# Editing a minibinder against a heterokaryon incompatibility domain-containing protein

The target was a heterokaryon incompatibility domain-containing protein from *Cylindrobasidium torrendii* FP15055 ss-10.

Target sequence: MISVSQHMTTTSDSSARLSMQITSLVDSYMIWVGSADATTEDSNPEENGKLCRDWAYAMPQPNKQPIGTTLFRTSASDAALSMAQRIARKTNKAIFLSADVSPQHTLVAEKWVVDTLRAL

Starting binder: SPPDVKITAVTPGPDIPENRAEARAKAEIIAGILRAADPGKTVEVRIKPSKSGRNLIINFLVN

This is the structural model for those sequences.
């Protein structure tokens, strides 16, 4: 029932490396996405999964903006919440999301998450 | 014996009581989500410092 997968990519402009851990649940996905460069300590697999600063939950709704709530917050930003809502809308799945990416990589990371989920 | 599923998360900061308490609090919220997703299994939370000492490693052991 619960399964975990690890993914890595380099942005198309080669400016950053991203990593993602997806935990597949029955009706939802739990996703951490962040900079792989920030996690290069030892390149140890035990160092690569991340519990990021901000965690959000989003649940899709027919013909409405997804329901969203913040689970953890260490910054004033709602970026993780907004991203979780967009991914939930695009995939029609409930999303637990932690995102630890720079603002300039937010859209690239979001597209990568959506594409990866759709390929599962 | 090894767990059925192991999920690993990392939080920044050295192993001091304040950081360990915060990591535990966050981990128990995540463990609650995992337990609800598979009620027939147990979820154990283990927290240890990284080799460098700069991070805390959180392991969710699902059995």
């Amino acid at each position: 029932m619960i399964s975990v997968s690890q993914h890595m990519t380099t942005t198309s402009d080669s400016s950053a490396r991203l990593s993602m851990q997806i935990t597949s649940l029955v009706d939802s996905y739990m996703i951490w996405v962040g900079s792989a460069d920030a996690t290069t300590e030892d390149s140890n697999p035990e160092e690569n999964g991340k519990l990021c600063r901000d965690w959000a939950y989003a649940m899709p709704q027919p013909n409405k903006q997804p329901i969203g709530t913040t689970l953890f917050r260490t910054s004033a930003s709602d970026a993780a919440l907004s991203m979780a809502q967009r991914i939930a809308r695009k995939t029609n799945k409930a999303i637990f999301l932690s995102a630890d990416v720079s603002p300039q990589h937010t859209l690239v990371a979001e597209k990568w998450v959506v594409d990866t989920l759709r390929a599962l | 014996s090894p767990p059925d599923v192991k999920i690993t998360a990392v939080t920044p900061g050295p192993d001091i009581p304040e950081n360990r308490a915060e990591a535990r609090a966050k981990a128990e919220i995540i463990a609650g989500i995992l337990r609800a997703a598979d009620p027939g299994k147990t979820v154990e939370v283990r927290i240890k410092p990284s080799k460098s000492g700069r991070n805390l490693i959180i392991n969710f052991l699902v059995n």

All structures and outcomes below were computed predictions, not laboratory measurements.

## Mutant 1

Binder Leu34, a helix residue resting against target Ile2, was changed to Thr. The edit appeared to impair predicted binding. No reliable pose emerged, perhaps because the shorter, polar threonine could not maintain a hydrophobic contact. The starting design remained the current lead.

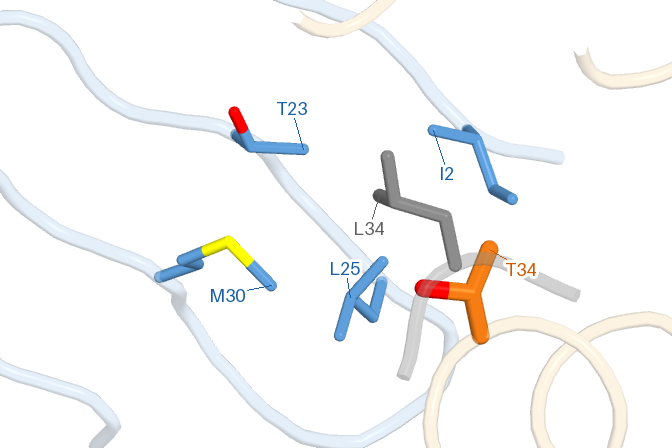
Leu34 to Thr near target Ile2, Leu25 and Met30, with the old side chain gray, the new one orange and target residues blue. Here and below, any dashes link polar atoms that lie close in one sampled model; the text goes by what most predictions agree on, which may be fewer bonds.

## Mutant 2

Ala37 to Trp replaced a helix residue touching target Leu25, and Ile57 to Arg a strand residue grazing target Glu46 and Glu47. The pair seemed to diminish predicted affinity and was discarded. The pose was uncertain; tryptophan may have been too bulky, but either edit could have been responsible.

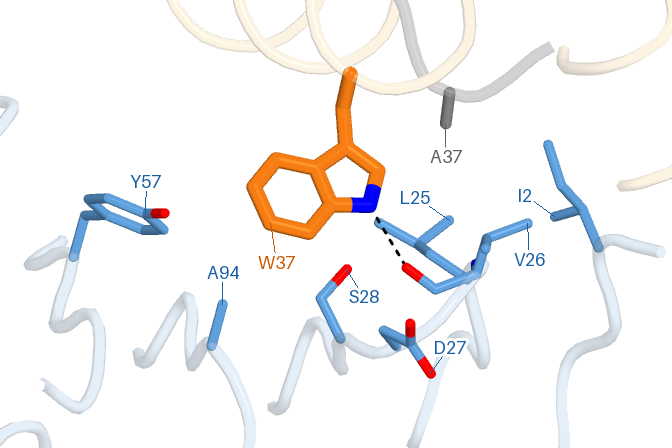
Ala37 to Trp near target Ile2, Leu25 and Val26.

## Mutant 3

Ile30 to Gln altered a helix contact with target Met30 and Trp55, while Ser52 to Pro altered a loop residue hydrogen-bonded to target Glu41. This mutant was a weaker predicted binder than the current lead. It had no dependable pose, plausibly because glutamine was too polar or proline lacked serine's hydroxyl.

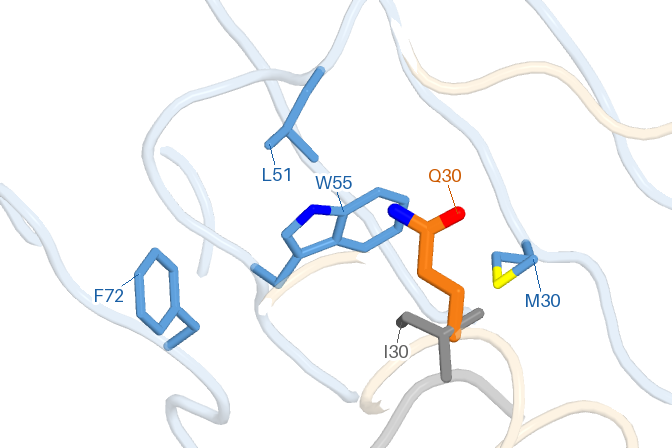
Ile30 to Gln near target Met30, Trp55 and Phe72.

## Mutant 4

Ala9 to Asp changed a first-strand residue lying against target Leu51, and Lys51 to Glu a loop residue skimming target Asp42 and Glu47. All told, the mutant was predicted to bind about as well as the current lead, and was not kept. Both new side chains made only glancing contacts, which may explain the tolerance, although binder Val10 lost its backbone hydrogen bond to target Leu51.

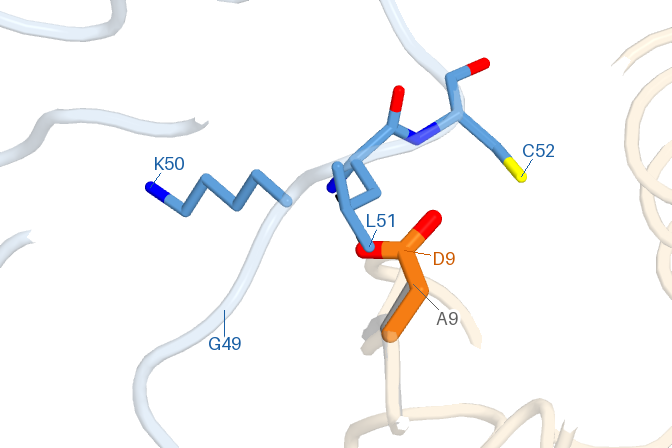
Ala9 to Asp near target Leu51 and Cys52.

## Mutant 5

Thr8, a strand residue that touched target Glu46 and made a backbone hydrogen bond to target Gln21, became Tyr. Modeling suggested that the binder roughly retained its affinity, so the current lead stood. Tyr8 hydrogen-bonded to Glu46 in a shifted pose. Binder Phe60 reached target Met30, while Val5 and Ile7 lost packing, so gains and losses may have canceled.

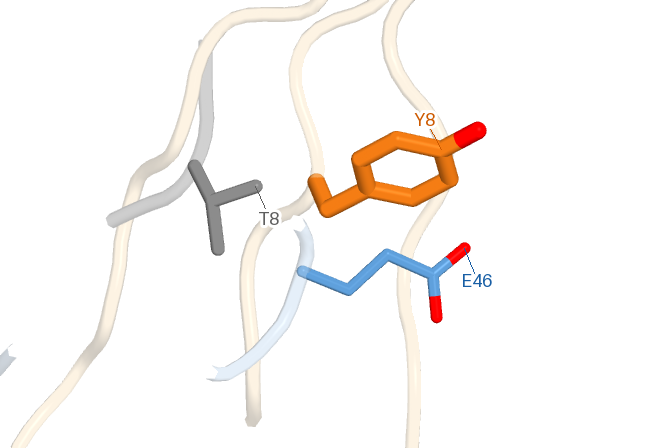
Thr8 to Tyr beside target Glu46, with the old binder laid onto the new pose.

## Mutant 6

The edits were Ile7 to Pro, in a loop against target Val4; Thr11 to Phe, on the strand just reaching target Leu51; and Ile30 to Leu, against target Met30 and Trp55. The model expected binding to rise, and this mutant became the current lead.

Pro7 kept the Val4 contact, Phe11 settled against target Cys52, and Leu30 lay against target Trp55 and Phe72. Binder Val5 also gained target Ser3 and Val4, and Leu34 gained target Met30. Fuller hydrophobic packing probably helped, though no single edit could be credited.

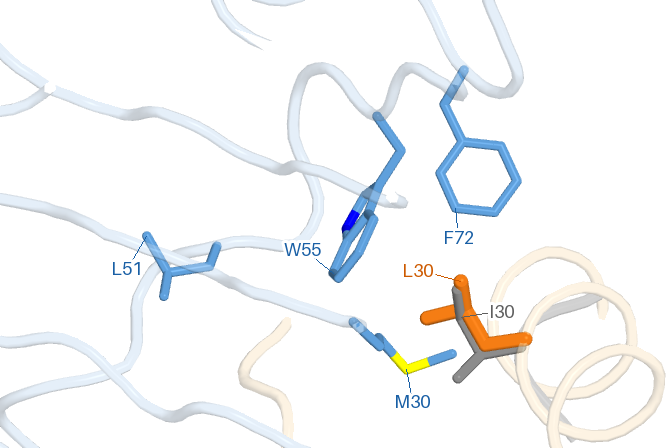
Ile30 to Leu near target Met30, Trp55 and Phe72.

## Mutant 7

Ala9 to Ser changed a residue now touching target Trp32. On the helix, Ile29 to Val shortened a side chain against target Phe72, and Ile33 to Val one against target Met30 and Phe96. The combination appeared to impair modeled binding and was dropped. Ser9 only brushed target Leu51 and Cys52. Both valines kept their partners but presumably buried less nonpolar surface.

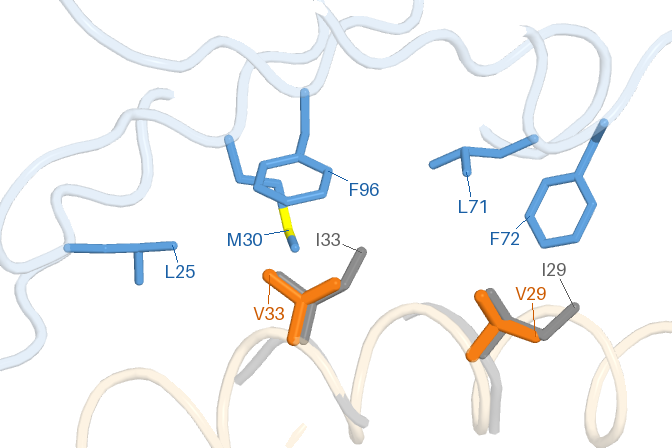
Ile33 to Val and Ile29 to Val near target Met30, Phe72 and Phe96.

## Mutant 8

Val10 to Ile enlarged a strand residue that touched target Gly49 and paired with the backbone of target Leu51. With it came Ile33 to Val, facing target Met30 and Phe96, and Leu34 to Tyr, facing target Ile2 and Met30. These edits seemed to diminish predicted affinity and were not retained.

Ile10 kept the backbone bond and touched target Lys50, Val33 kept its partners, and Tyr34 added target Thr23 and Leu25. The contacts did not explain the loss, although Val33 was shared with mutant 7.

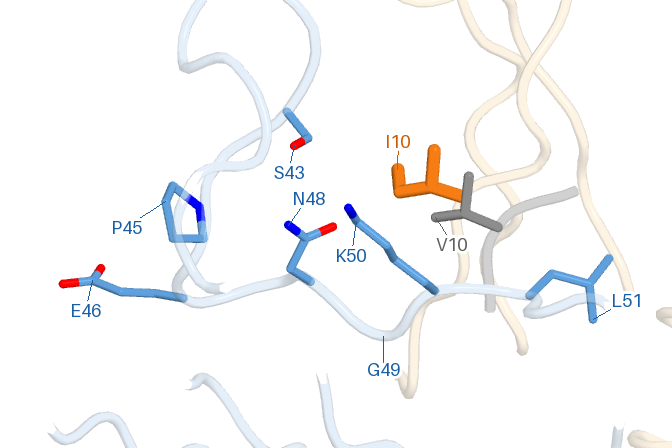
Val10 to Ile near target Gly49, Lys50 and Leu51.

## Mutant 9

Val5 to Phe altered a loop residue lying along target Ile2, Ser3 and Val4. Ile29 to Leu and Ile33 to Tyr altered the helix contacts with target Phe72 and with target Met30 and Phe96, respectively. The mutant was a far weaker predicted binder than the current lead. It could not be placed with confidence, possibly because the new rings crowded sites fitted to smaller side chains.

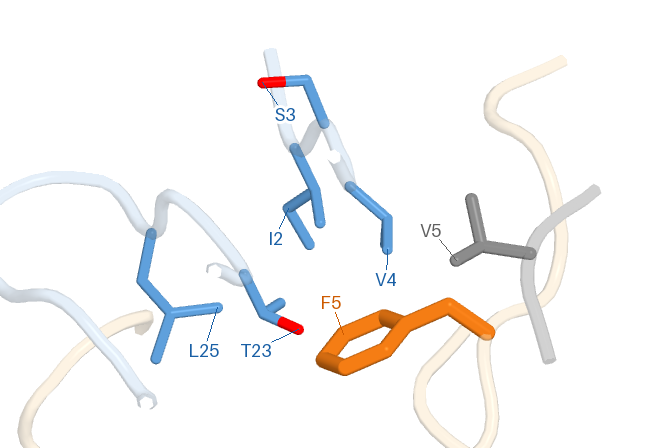
Val5 to Phe near target Ile2, Ser3 and Val4.

## Mutant 10

Val5, against target Ile2, Ser3 and Val4, was changed alone to Ile. Overall, this mutant was predicted to bind more weakly and was set aside. Ile5 kept only the Ile2 contact, suggesting that even an extra methylene group spoiled the fit along the target's N-terminus.

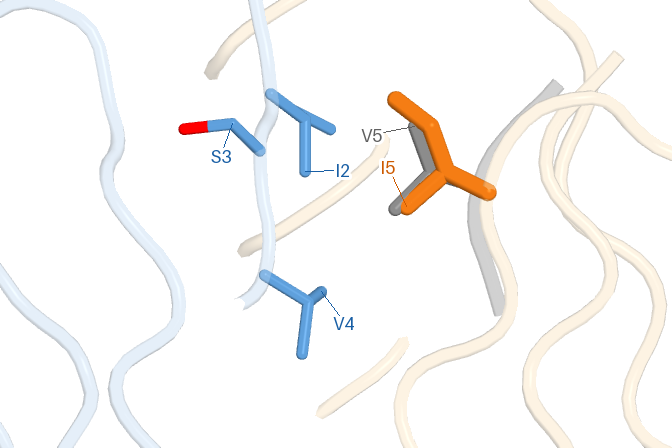
Val5 to Ile beside target Ile2, Ser3 and Val4.

## Mutant 11

Lys6 to Tyr changed a loop residue with no persistent target contact in the current lead. Ile29 to Met and Leu30 to Met changed helix residues against target Phe72, with Leu30 also touching target Trp55. Modeling suggested a large loss of affinity, and the edits were discarded. No trustworthy pose remained. Flexible methionines may have fitted the aromatic patch less well than branched residues, but Tyr6 could also have contributed.

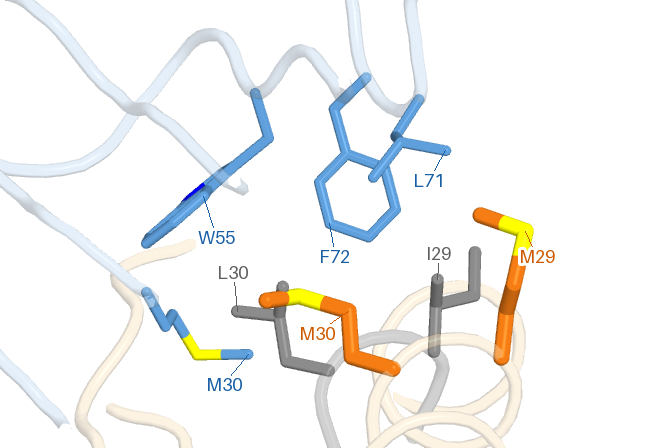
Leu30 to Met and Ile29 to Met near target Trp55 and Phe72.

## Mutant 12

Pro12 to Glu, on the first strand, and Gly40 to Asp, in a loop, both replaced residues without lasting target contacts. The model expected binding to rise, and the pair entered the current lead.

Glu12 lay against target Lys50 and formed a salt bridge with target Arg53, while Asp40 made no stable contact. Binder Lys6 gained a salt bridge to target Glu46, and Thr8 a hydrogen bond to target Gln21. An acid beside basic target residues was a plausible cause, though Glu12 was not tested alone.

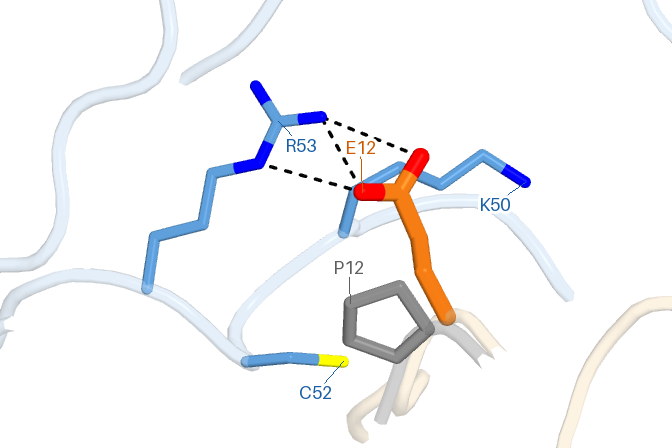
Pro12 to Glu near target Lys50, Cys52 and Arg53.

## Mutant 13

Lys51 to Glu was now tried alone, in the loop that skimmed target Asp42 and Glu47. It appeared to impair predicted binding and was not kept. Glu51 still grazed Glu47, but binder Lys6 lost its salt bridge to target Glu46. Repulsion from this acidic region was possible, yet the same edit had been tolerated in mutant 4, so any penalty seemed to depend on the surrounding sequence.

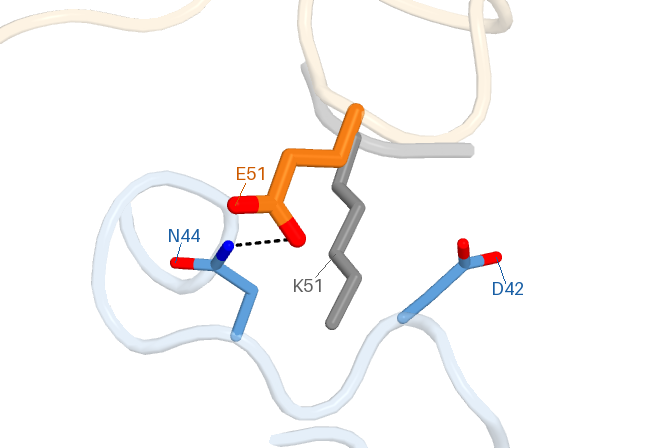
Lys51 to Glu near target Asp42 and Asn44.

## Mutant 14

Asn19, a helix residue with no regular target contact, became Lys. The edit seemed to enhance predicted affinity and was carried into the current lead. Lys19 made no steady contact either. Elsewhere, binder Val10 traded target Gly49 for Glu46 and Leu51, and Phe11 reached target Phe72, while the Lys6 salt bridge and the Ala9 contact with target Leu51 disappeared. Any benefit was presumably indirect, and the contacts did not reveal its cause.

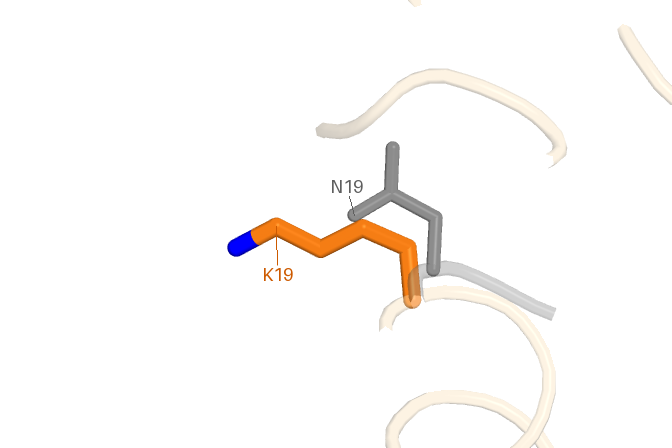
Asn19 to Lys, with no target residue close enough to be drawn.

## Mutant 15

Leu30, in mid-helix against target Met30, Trp55 and Phe72, was changed to Pro. The mutant was a far weaker predicted binder than the current lead and was dropped. The pose shifted, and Pro30 exchanged Phe72 for target Trp32. Binder Pro7 lost target Thr23, and Thr8 its hydrogen bond to target Gln21. Proline has no amide hydrogen and little reach, so it probably both strained the helix and underfilled the site.

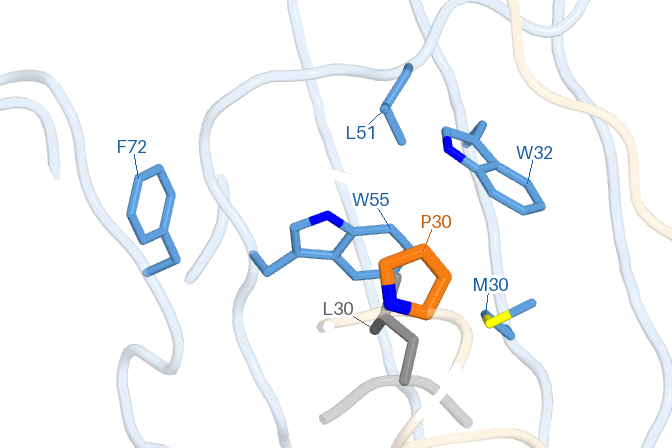
Leu30 to Pro near target Met30, Trp32, Trp55 and Phe72.

## Mutant 16

Glu12 to Gln neutralized a residue that by now only grazed target Arg53. Ile33 to Leu reshaped the contact with target Met30 and Phe96, and Leu34 to Met that with target Ile2 and Met30. All told, the mutant was predicted to bind far more weakly, and the current lead stood.

Gln12 lay against Arg53, but Leu33 lost Met30 and Met34 lost Ile2. Binder Thr8 also lost a backbone hydrogen bond to target Trp32. Poorer helix packing was a likely cause, although the missing charge may have mattered too.

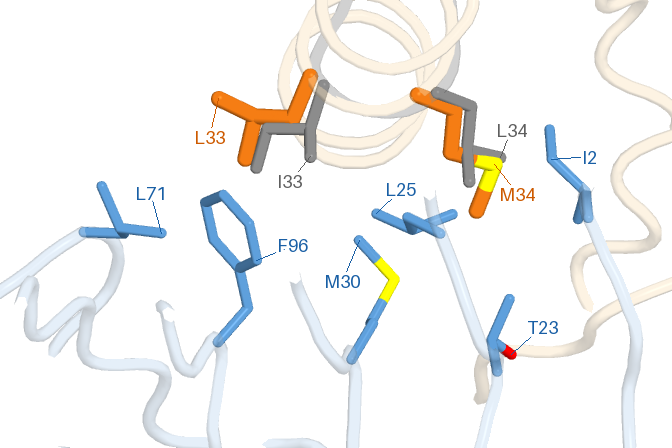
Leu34 to Met and Ile33 to Leu near target Ile2, Met30 and Phe96.

## The resulting design

The best design was mutant 14, whose predicted binding far exceeded that of the start. It carried Ile7 to Pro, Thr11 to Phe, Pro12 to Glu, Asn19 to Lys, Ile30 to Leu and Gly40 to Asp.

Final binder: SPPDVKPTAVFEGPDIPEKRAEARAKAEILAGILRAADPDKTVEVRIKPSKSGRNLIINFLVN

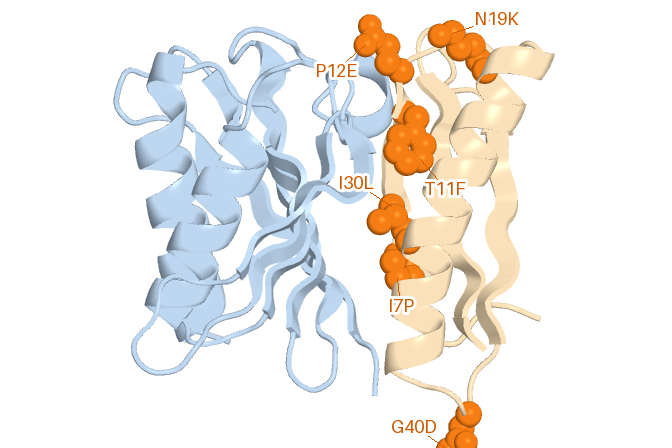
The final complex, with the target pale blue, the binder pale orange and side chains that differ from the start shown as orange spheres.

## What the predictions favored

The predictions favored branched hydrophobic side chains on the binder's helix: Ile29 against target Phe72, Leu30 against target Met30, Trp55 and Phe72, Ile33 against target Met30 and Phe96, and Leu34 against target Ile2 and Met30. Small residues appeared to suit the target's N-terminal end, with binder Val5 along target residues 2 to 4 and Ala37 against target Ile2 and Leu25.

On the first strand, the favored design had Thr8 hydrogen-bonding to target Gln21, Trp32 and Glu46, Val10 against target Glu46 and Leu51, and aromatic Phe11 against target Cys52 and Phe72. Binder Lys51, Ser52 and Asn55 added hydrogen bonds around target Glu46, Glu47 and Gly49. An acid at binder position 12 may have helped, though its salt bridge did not persist, and Lys19 was favored without direct contact.

The clearest edits to avoid, each predicted to weaken binding on its own, were Val5 to Ile, Leu30 to Pro, Leu34 to Thr and, in the later background, Lys51 to Glu. Every mutant altering Ile29 or Ile33 also fared worse, though always with other edits present.